# Design review: a nanobody against bacterial acyl-CoA binding protein

Target sequence: MSDSIENNQMELGQIQQDFEQACAKARQLPDVDPSDLLDLYALYKQAVVGDASGPRPGILDLRKQAKFDAWAAIKGMPVTEAMQSYTRRINELIEELYE

Starting nanobody (VHH): QVQLQESGGGLVQAGGSLRLSCAASGRTFSLYAMGWFRQAPGKEREFVAAVNWKGGSTYYADSVKGRFTISRDNAKNTVFLQMNSLKPEDTAVYYCAGFVLEVSRGTLEVKVYWGKGTQVTVSS

The predicted pose of the binder on its target:
């Protein structure tokens, strides 16, 4: 029982560290397609804040509307899954640079 | 680059109807929304109506709700503005707008492409 709790906490810590490393790597990426940026934004917000809440921005603030829509689309995703998905996507984008 | 071509403007009596069209061409896969703005002489350009490309949500200025209907033909990248119960205060040049999402310096930006405009004149 105690070892399982410690192993889970070590795994969660590694997930967090990988996520933080991915965030740092993301700062060095060239501009990505808007869809990739929105996917990454949504995963980041889900990982750091949780579920999207509040009113949907209107059409006259389309930048915020697009970001909100992307984030709201993954409502309910667990924090650890959001971190892992973000990390995976960043690493995939980096791999594409070396083709 | 997105190019916009409007049509359908003209002169109409108060209470009448007109239908405006706007066809988008070029890199239309990037469109996030399309819509209509209008500008009366001596006034700033104002929002009239818009539709999201994904999901199809529609938006209207309060002054046109219930009288104007925006619709689209996704296969032809075209939006329409059906204008009913026209009033003299609807007189303006109507501009089609295409909204494209772009990324610049790591941030999401909205670029707006404009048509040349079509005159709508509503006489008493």
């Amino acid at each position: 029982m105690s070892d399982s709790i410690e192993n889970n906490q070590m795994e969660l810590g590694q997930i967090q560290q990988d996520f933080e490393q991915a965030c740092a790597k993301a700062r060095q990426l060239p501009d990505v397609d808007p869809s990739d940026l929105l996917d990454l934004y949504a995963l980041y917000k889900q990982a750091v804040v949780g579920d999207a809440s509040g009113p949907r921005p209107g059409i006259l603030d389309l930048r915020k509307q697009a970001k909100f829509d992307a984030w709201a689309a993954i409502k309910g995703m667990p924090v650890t899954e959001a971190m892992q998905s973000y990390t995976r996507r960043i690493n995939e984008l980096i791999e594409e640079l070396y083709e | 680059q997105v190019q916009l071509q409007e049509s359908g403007g003209g002169l109409v009596q108060a209470g009448g109807s007109l239908r405006l069209s706007c066809a988008a061409s070029g890199r239309t896969f990037s469109l996030y929304a399309m819509g209509w703005f209008r500008q009366a002489p001596g006034k700033e350009r104002e929002f009239v109506a818009a539709v999201n490309w994904k999901g199809g949500s529609t938006y209207y200025a309060d002054s046109v709700k219930g009288r104007f209907t925006i619709s689209r033909d996704n296969a032809k990248n075209t939006v329409f503005l059906q204008m009913n119960s026209l009033k003299p205060e609807d007189t303006a040049v109507y501009y089609c707008a295409g909204f494209v999402l772009e990324v610049s310096r790591g941030t999401l930006e909205v670029k707006v492409y404009w048509g040349k405009g079509t005159q709508v004149t509503v006489s008493s």

## The site

The site on the acyl-CoA binding protein spans two stretches of its chain. In one, a loop carrying D31 leads into helical P34, L37 and L38. In the other, a loop carrying R56, I59 and L60 leads into helical L62, R63, Q65, A66, K67 and D69. Numbering is sequential along each chain and follows no antibody scheme.

The nanobody's CDR3 bridges both stretches, largely with hydrophobic side chains. CDR1 rests against target L62 and A66, CDR2 hydrogen-bonds to target R56 and Q65, and framework F47 covers target I59 and L60.

All structures and outcomes here are computational predictions, with nothing measured. Each variant is built on and compared with the baseline, the best design so far, and every edit is in the binder.

## CDR2 and the CDR3 loop

N52M with E102W ranks far worse than the starting design. Binder N52 hydrogen-bonds to target R56 and Q65, while E102 only grazes target P34. Methionine cannot replace the amide's bonds, which may matter, but the variant has no reliable docked structure and neither edit is tested alone.

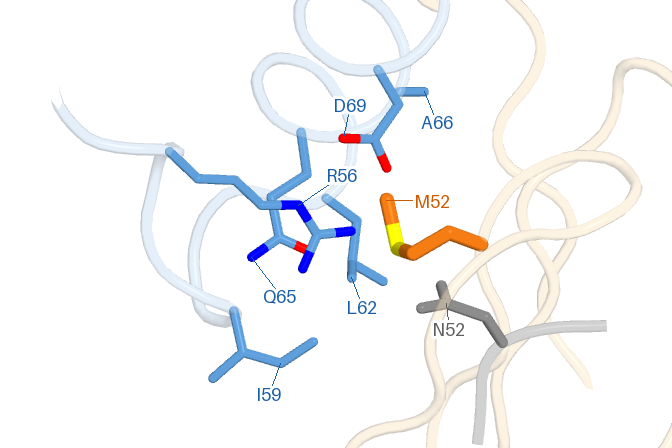
N52M among target R56, Q65 and D69, with the old side chain in gray, the new one in orange and target residues in blue. Throughout, dashed lines are the polar contacts of just the one model drawn; the text goes by what most predictions agree on, which may be fewer bonds.

V103L with S104L is a large predicted loss. Binder V103 nestles against target D31, P34 and L37, and S104 brushes D31. The edited nanobody cannot be placed with confidence, so crowding by the longer leucines is only a possible explanation.

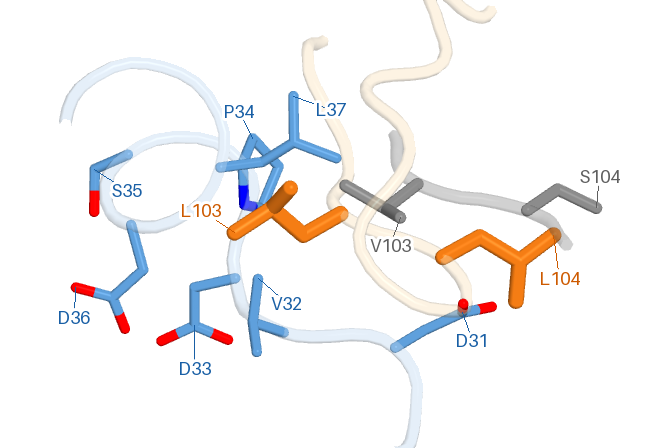
V103L and S104L laid onto the baseline pose, beside target D31, P34 and L37.

T107Q ranks better and becomes the baseline. The threonine has no consistent target contact, and the longer glutamine just reaches target L37. Elsewhere, binder Y32 gains a hydrogen bond to target Q65, so the benefit may come indirectly, from a small change in how the loops sit.

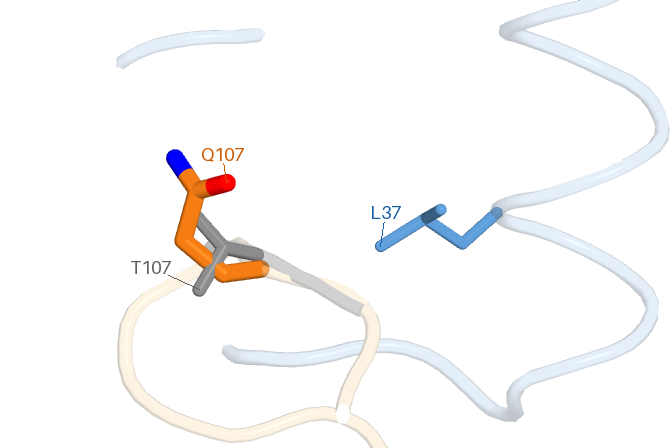
T107Q beside target L37.

With V103H and V110Y, the modelled interaction gets much weaker. The baseline valines fit against different parts of the target: V103 against D31, P34 and L37, and V110 against L62 and R63. Rings may be too bulky for these places, though there is no dependable pose to confirm it.

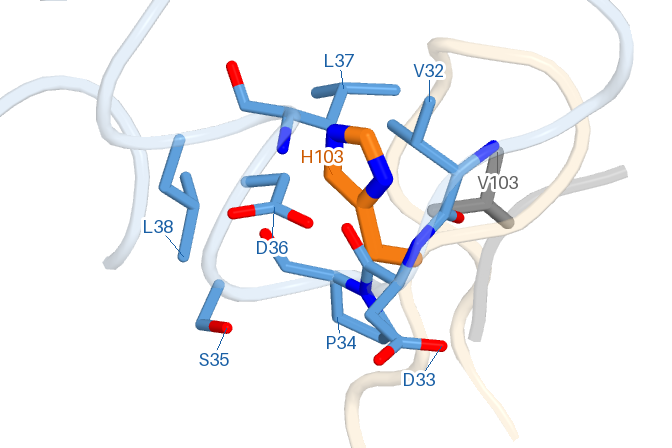
V103H overlaid on the baseline pose, near target P34, L37 and L38.

G106L is predicted to be deleterious. The leucine keeps the glycine's backbone hydrogen bond to target D31 and adds packing against target R27 and L29, so the contacts do not explain the loss. Glycine may allow a CDR3 backbone shape that other residues adopt less easily.

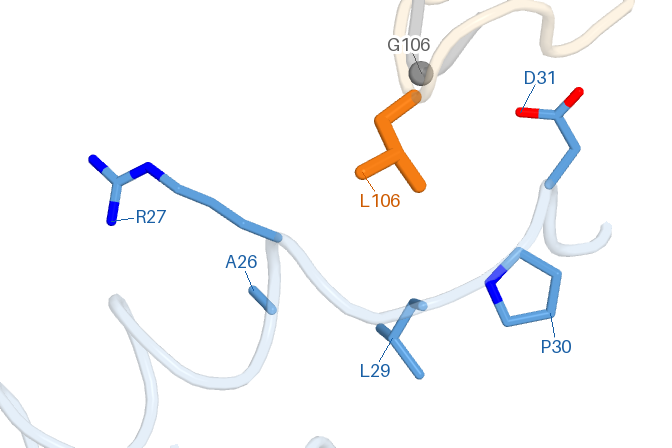
G106L with target R27, L29 and D31.

## Contacts around target R56, L62 and P34

Y32F with Y59F ranks far worse. On the target, Y32 of CDR1 packs against L62 and A66 and hydrogen-bonds to Q65 and D69, while Y59 of CDR2 lies against I59 and bonds to R56 and Q65. Phenylalanine keeps each ring but lacks its hydroxyl. No convincing complex emerges, suggesting that at least one hydroxyl matters.

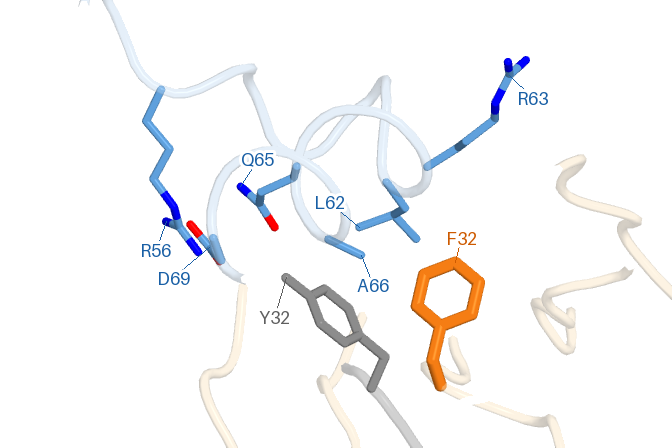
Y32F facing target L62, Q65, A66 and D69.

Combining S57L and F99W brings a large predicted loss. In this baseline, S57 of CDR2 hydrogen-bonds to target R56, and F99 of CDR3 rests on target L62. Leucine gives up the bonding group and tryptophan needs more room. Either could be responsible, as the variant's placement is uncertain.

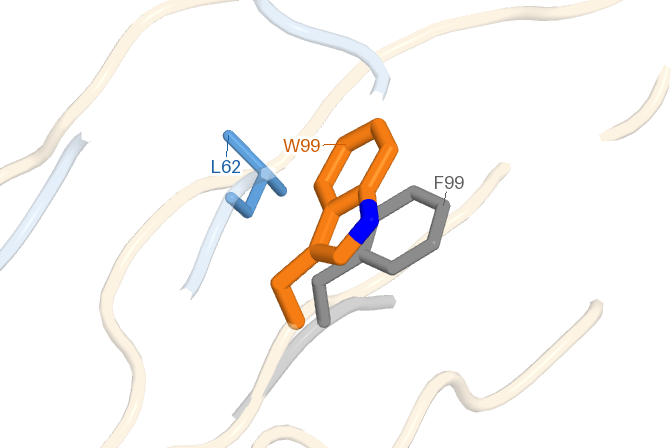
F99W next to target L62.

V103L with V110A is predicted to be strongly deleterious. One edit enlarges the side chain against target P34 and L37, and the other trims the one against target L62 and R63. No reliable pose results. Both variants containing V103L fare badly, which casts suspicion on it without isolating it.

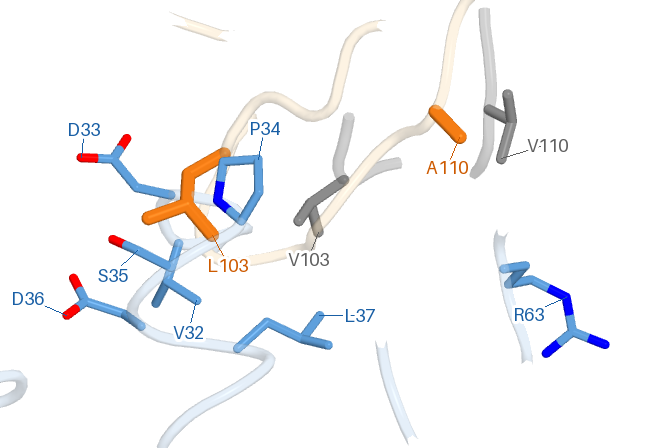
V103L and V110A laid onto the baseline pose, with target P34, L37 and R63.

F99N with S104H ranks far below the baseline. Asparagine puts a small polar group where a ring covers target L62, and histidine replaces a serine that scarcely meets target D31. Losing hydrophobic cover is a plausible cause, but the new contacts cannot be established.

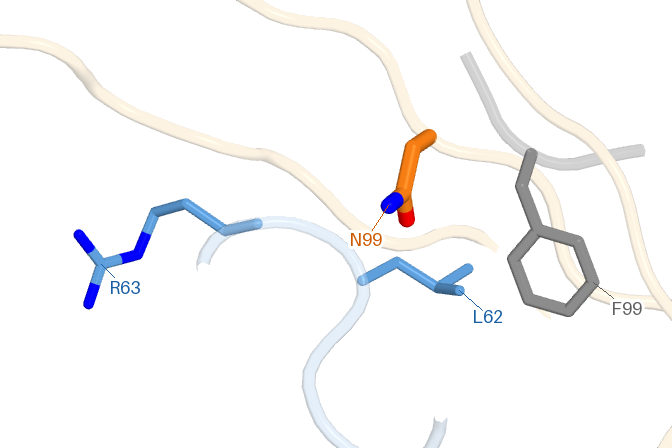
F99N beside target L62 and R63.

Y32H and L108D together make the modelled interaction much weaker. Histidine shortens the side chain that reaches target Q65 and D69, while aspartate replaces a leucine packed against target L38 and R63. Burying a carboxylate could be costly even near an arginine, although the variant yields no trustworthy pose.

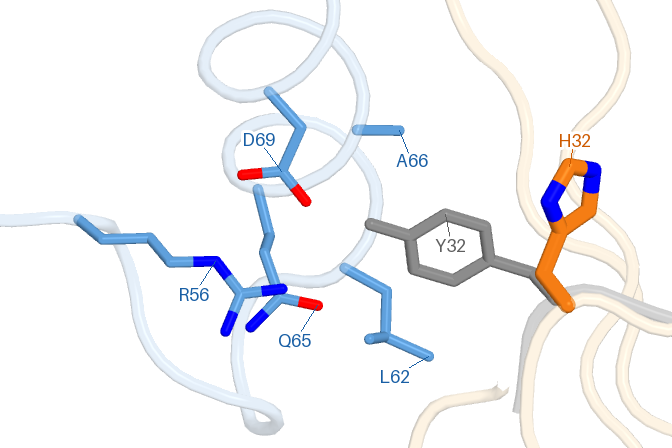
Y32H overlaid on the baseline pose, near target L62, Q65, A66 and D69.

## The polar contacts at target R56 and D31

N52Q with G106N ranks worse. The longer Q52 bonds to target D69 in place of R56 and Q65, and binder L101 loses its packing against target A66. N106 retains the backbone bond to target D31. The redirected amide may be the cost, but so may losing glycine, as G106L suggests.

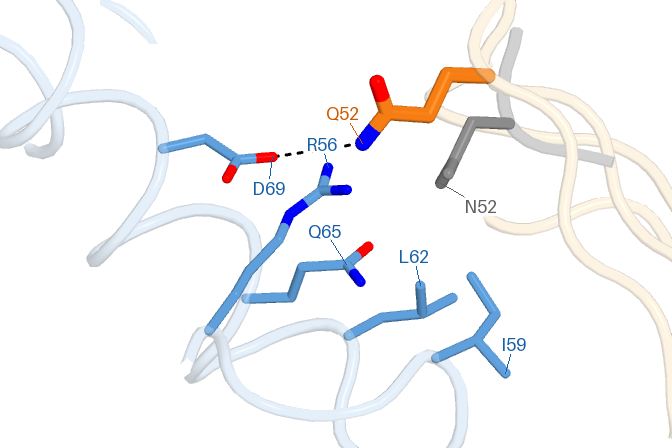
N52Q among target R56, Q65 and D69.

G55D with S104H is a predicted gain, and both edits carry forward. Where G55 of CDR2 has no steady contact, aspartate forms a salt bridge with target R56. H104, like the serine, only skims target D31. The salt bridge is the likeliest contributor, though it is not isolated.

The gain comes despite apparent costs. Binder D55 lies near the like-charged target D69, Y32 loses its hydrogen bonds to target Q65 and D69, and N52 loses its bond to target R56. Since H104 is accommodated here, F99N looks the likelier cause of the earlier loss with S104H.

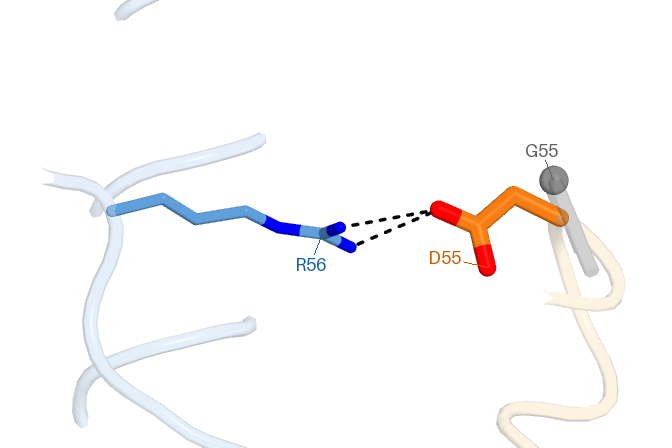
G55D beside target R56.

F99M with R105N is predicted to be beneficial and gives the new baseline. Methionine keeps the packing against target L62, which binder A33 now also contacts. N105 keeps the hydrogen bond to target D31, which uses the backbone and needs no arginine. A flexible methionine may let the binder settle around L62, but the two edits' contributions cannot be separated.

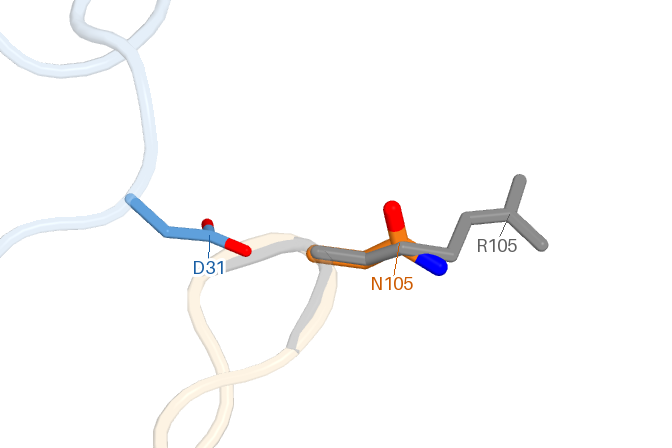
R105N next to target D31.

## The helical face and the adjoining R56 loop

L108S with V110L produces a large predicted loss. Binder L108 now bridges target P34, L37, L38, R63 and K67, while V110 meets target L62 and R63. Serine would give up much of that packing, and leucine at 110 may crowd its neighbors. Without a reliable pose, both remain inferences.

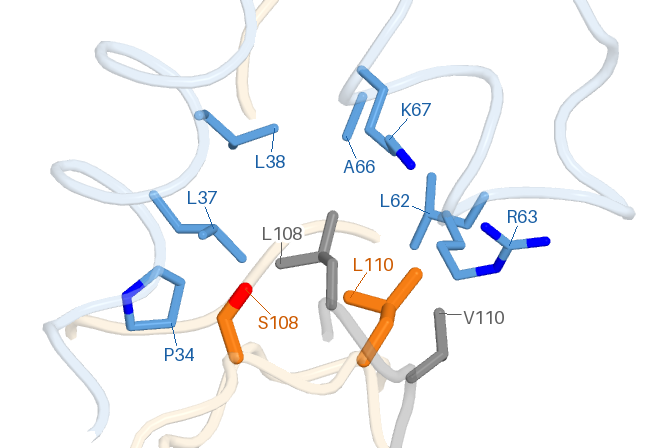
L108S and V110L laid onto the baseline pose, with target L37, L38, L62 and R63.

S57Q is predicted to be neutral, so the baseline keeps serine. Both side chains make only marginal contact with target R56, and the longer amide appears to add nothing.

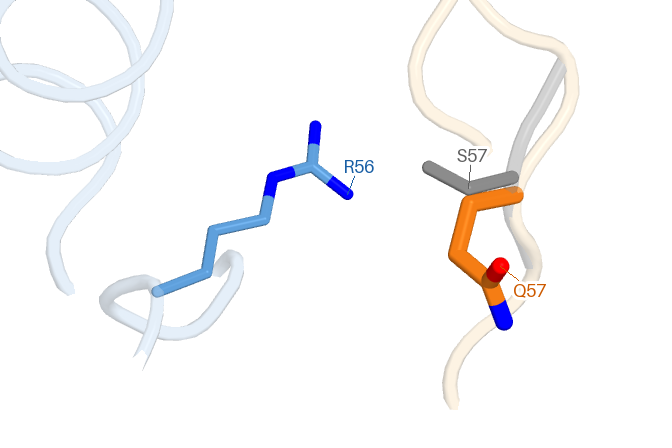
S57Q near target R56.

Y32L with D55G ranks far worse. Leucine still contacts target L62 and A66, but glycine removes the salt bridge to target R56. Packing also disappears between binder F47, L101 and L108 and target L60, L62 and R63, respectively. This fits an anchoring role for D55, although losing the tyrosine ring could also loosen the interface.

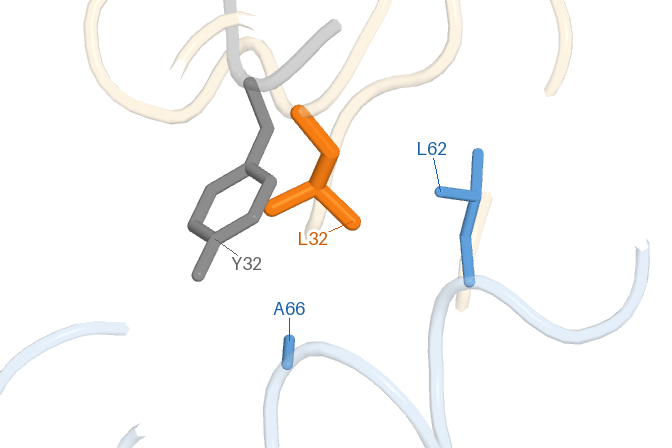
Y32L against target L62 and A66.

With N52Y and L108W, the modelled interaction becomes far weaker. Large rings replace both the amide that bonds to target Q65 and the leucine that spans the target's helical stretches. Overfilling either space is plausible, but the variant has no well-defined pose to show it.

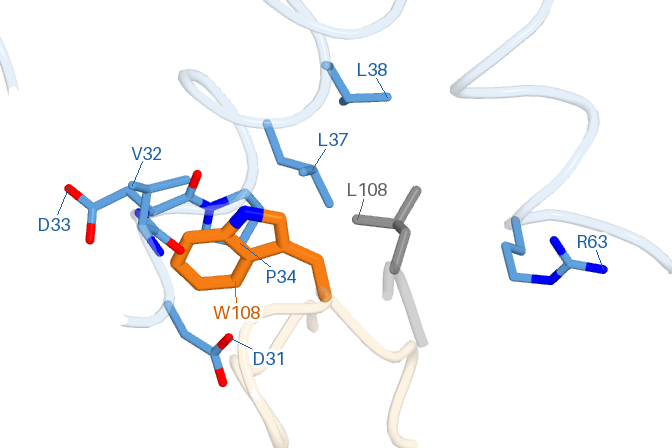
L108W overlaid on the baseline pose, among target P34, L37, L38 and R63.

## The interface as a whole

The best design carries G55D, F99M, S104H, R105N and T107Q. It ranks far better than the starting nanobody, and its interface is predicted with confidence.

Final sequence: QVQLQESGGGLVQAGGSLRLSCAASGRTFSLYAMGWFRQAPGKEREFVAAVNWKDGSTYYADSVKGRFTISRDNAKNTVFLQMNSLKPEDTAVYYCAGMVLEVHNGQLEVKVYWGKGTQVTVSS

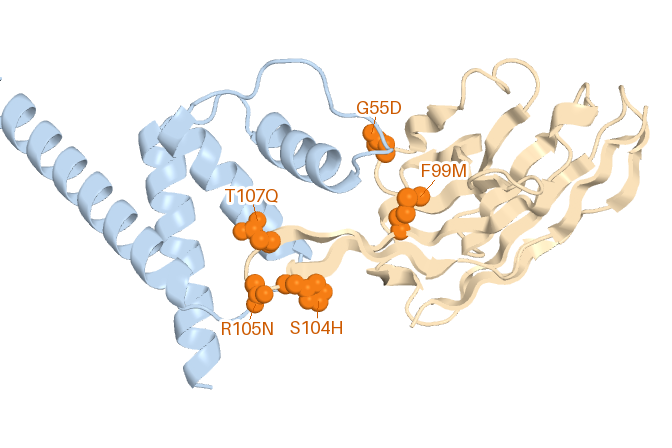
The final complex, with the target in pale blue, the binder in pale orange and side chains that differ from the start as orange spheres.

The predictions favor medium-sized hydrophobic side chains across the target's P34, L37, L38 and L62. The binder supplies M99, L101, V103, L108 and V110, supported by Y32 and A33. Binder F47, A50 and Y59 extend this cover over target I59.

Around that core, they favor an aspartate at binder position 55 facing target R56, a short amide at 52 facing target Q65, and a tyrosine at 59 bonding to both. Target D31 is met by the backbone of binder positions 105 and 106, with glycine preferred at 106. Glutamine at 107 is the only edit predicted to help on its own, despite little direct contact.

The predictions argue against enlarging binder positions 52, 103, 108 or 110, shrinking 110, putting small polar or charged residues at 99 or 108, or removing both tyrosine hydroxyls at 32 and 59. These cautions come from paired edits, so each is less certain for any one position than for the combinations tried.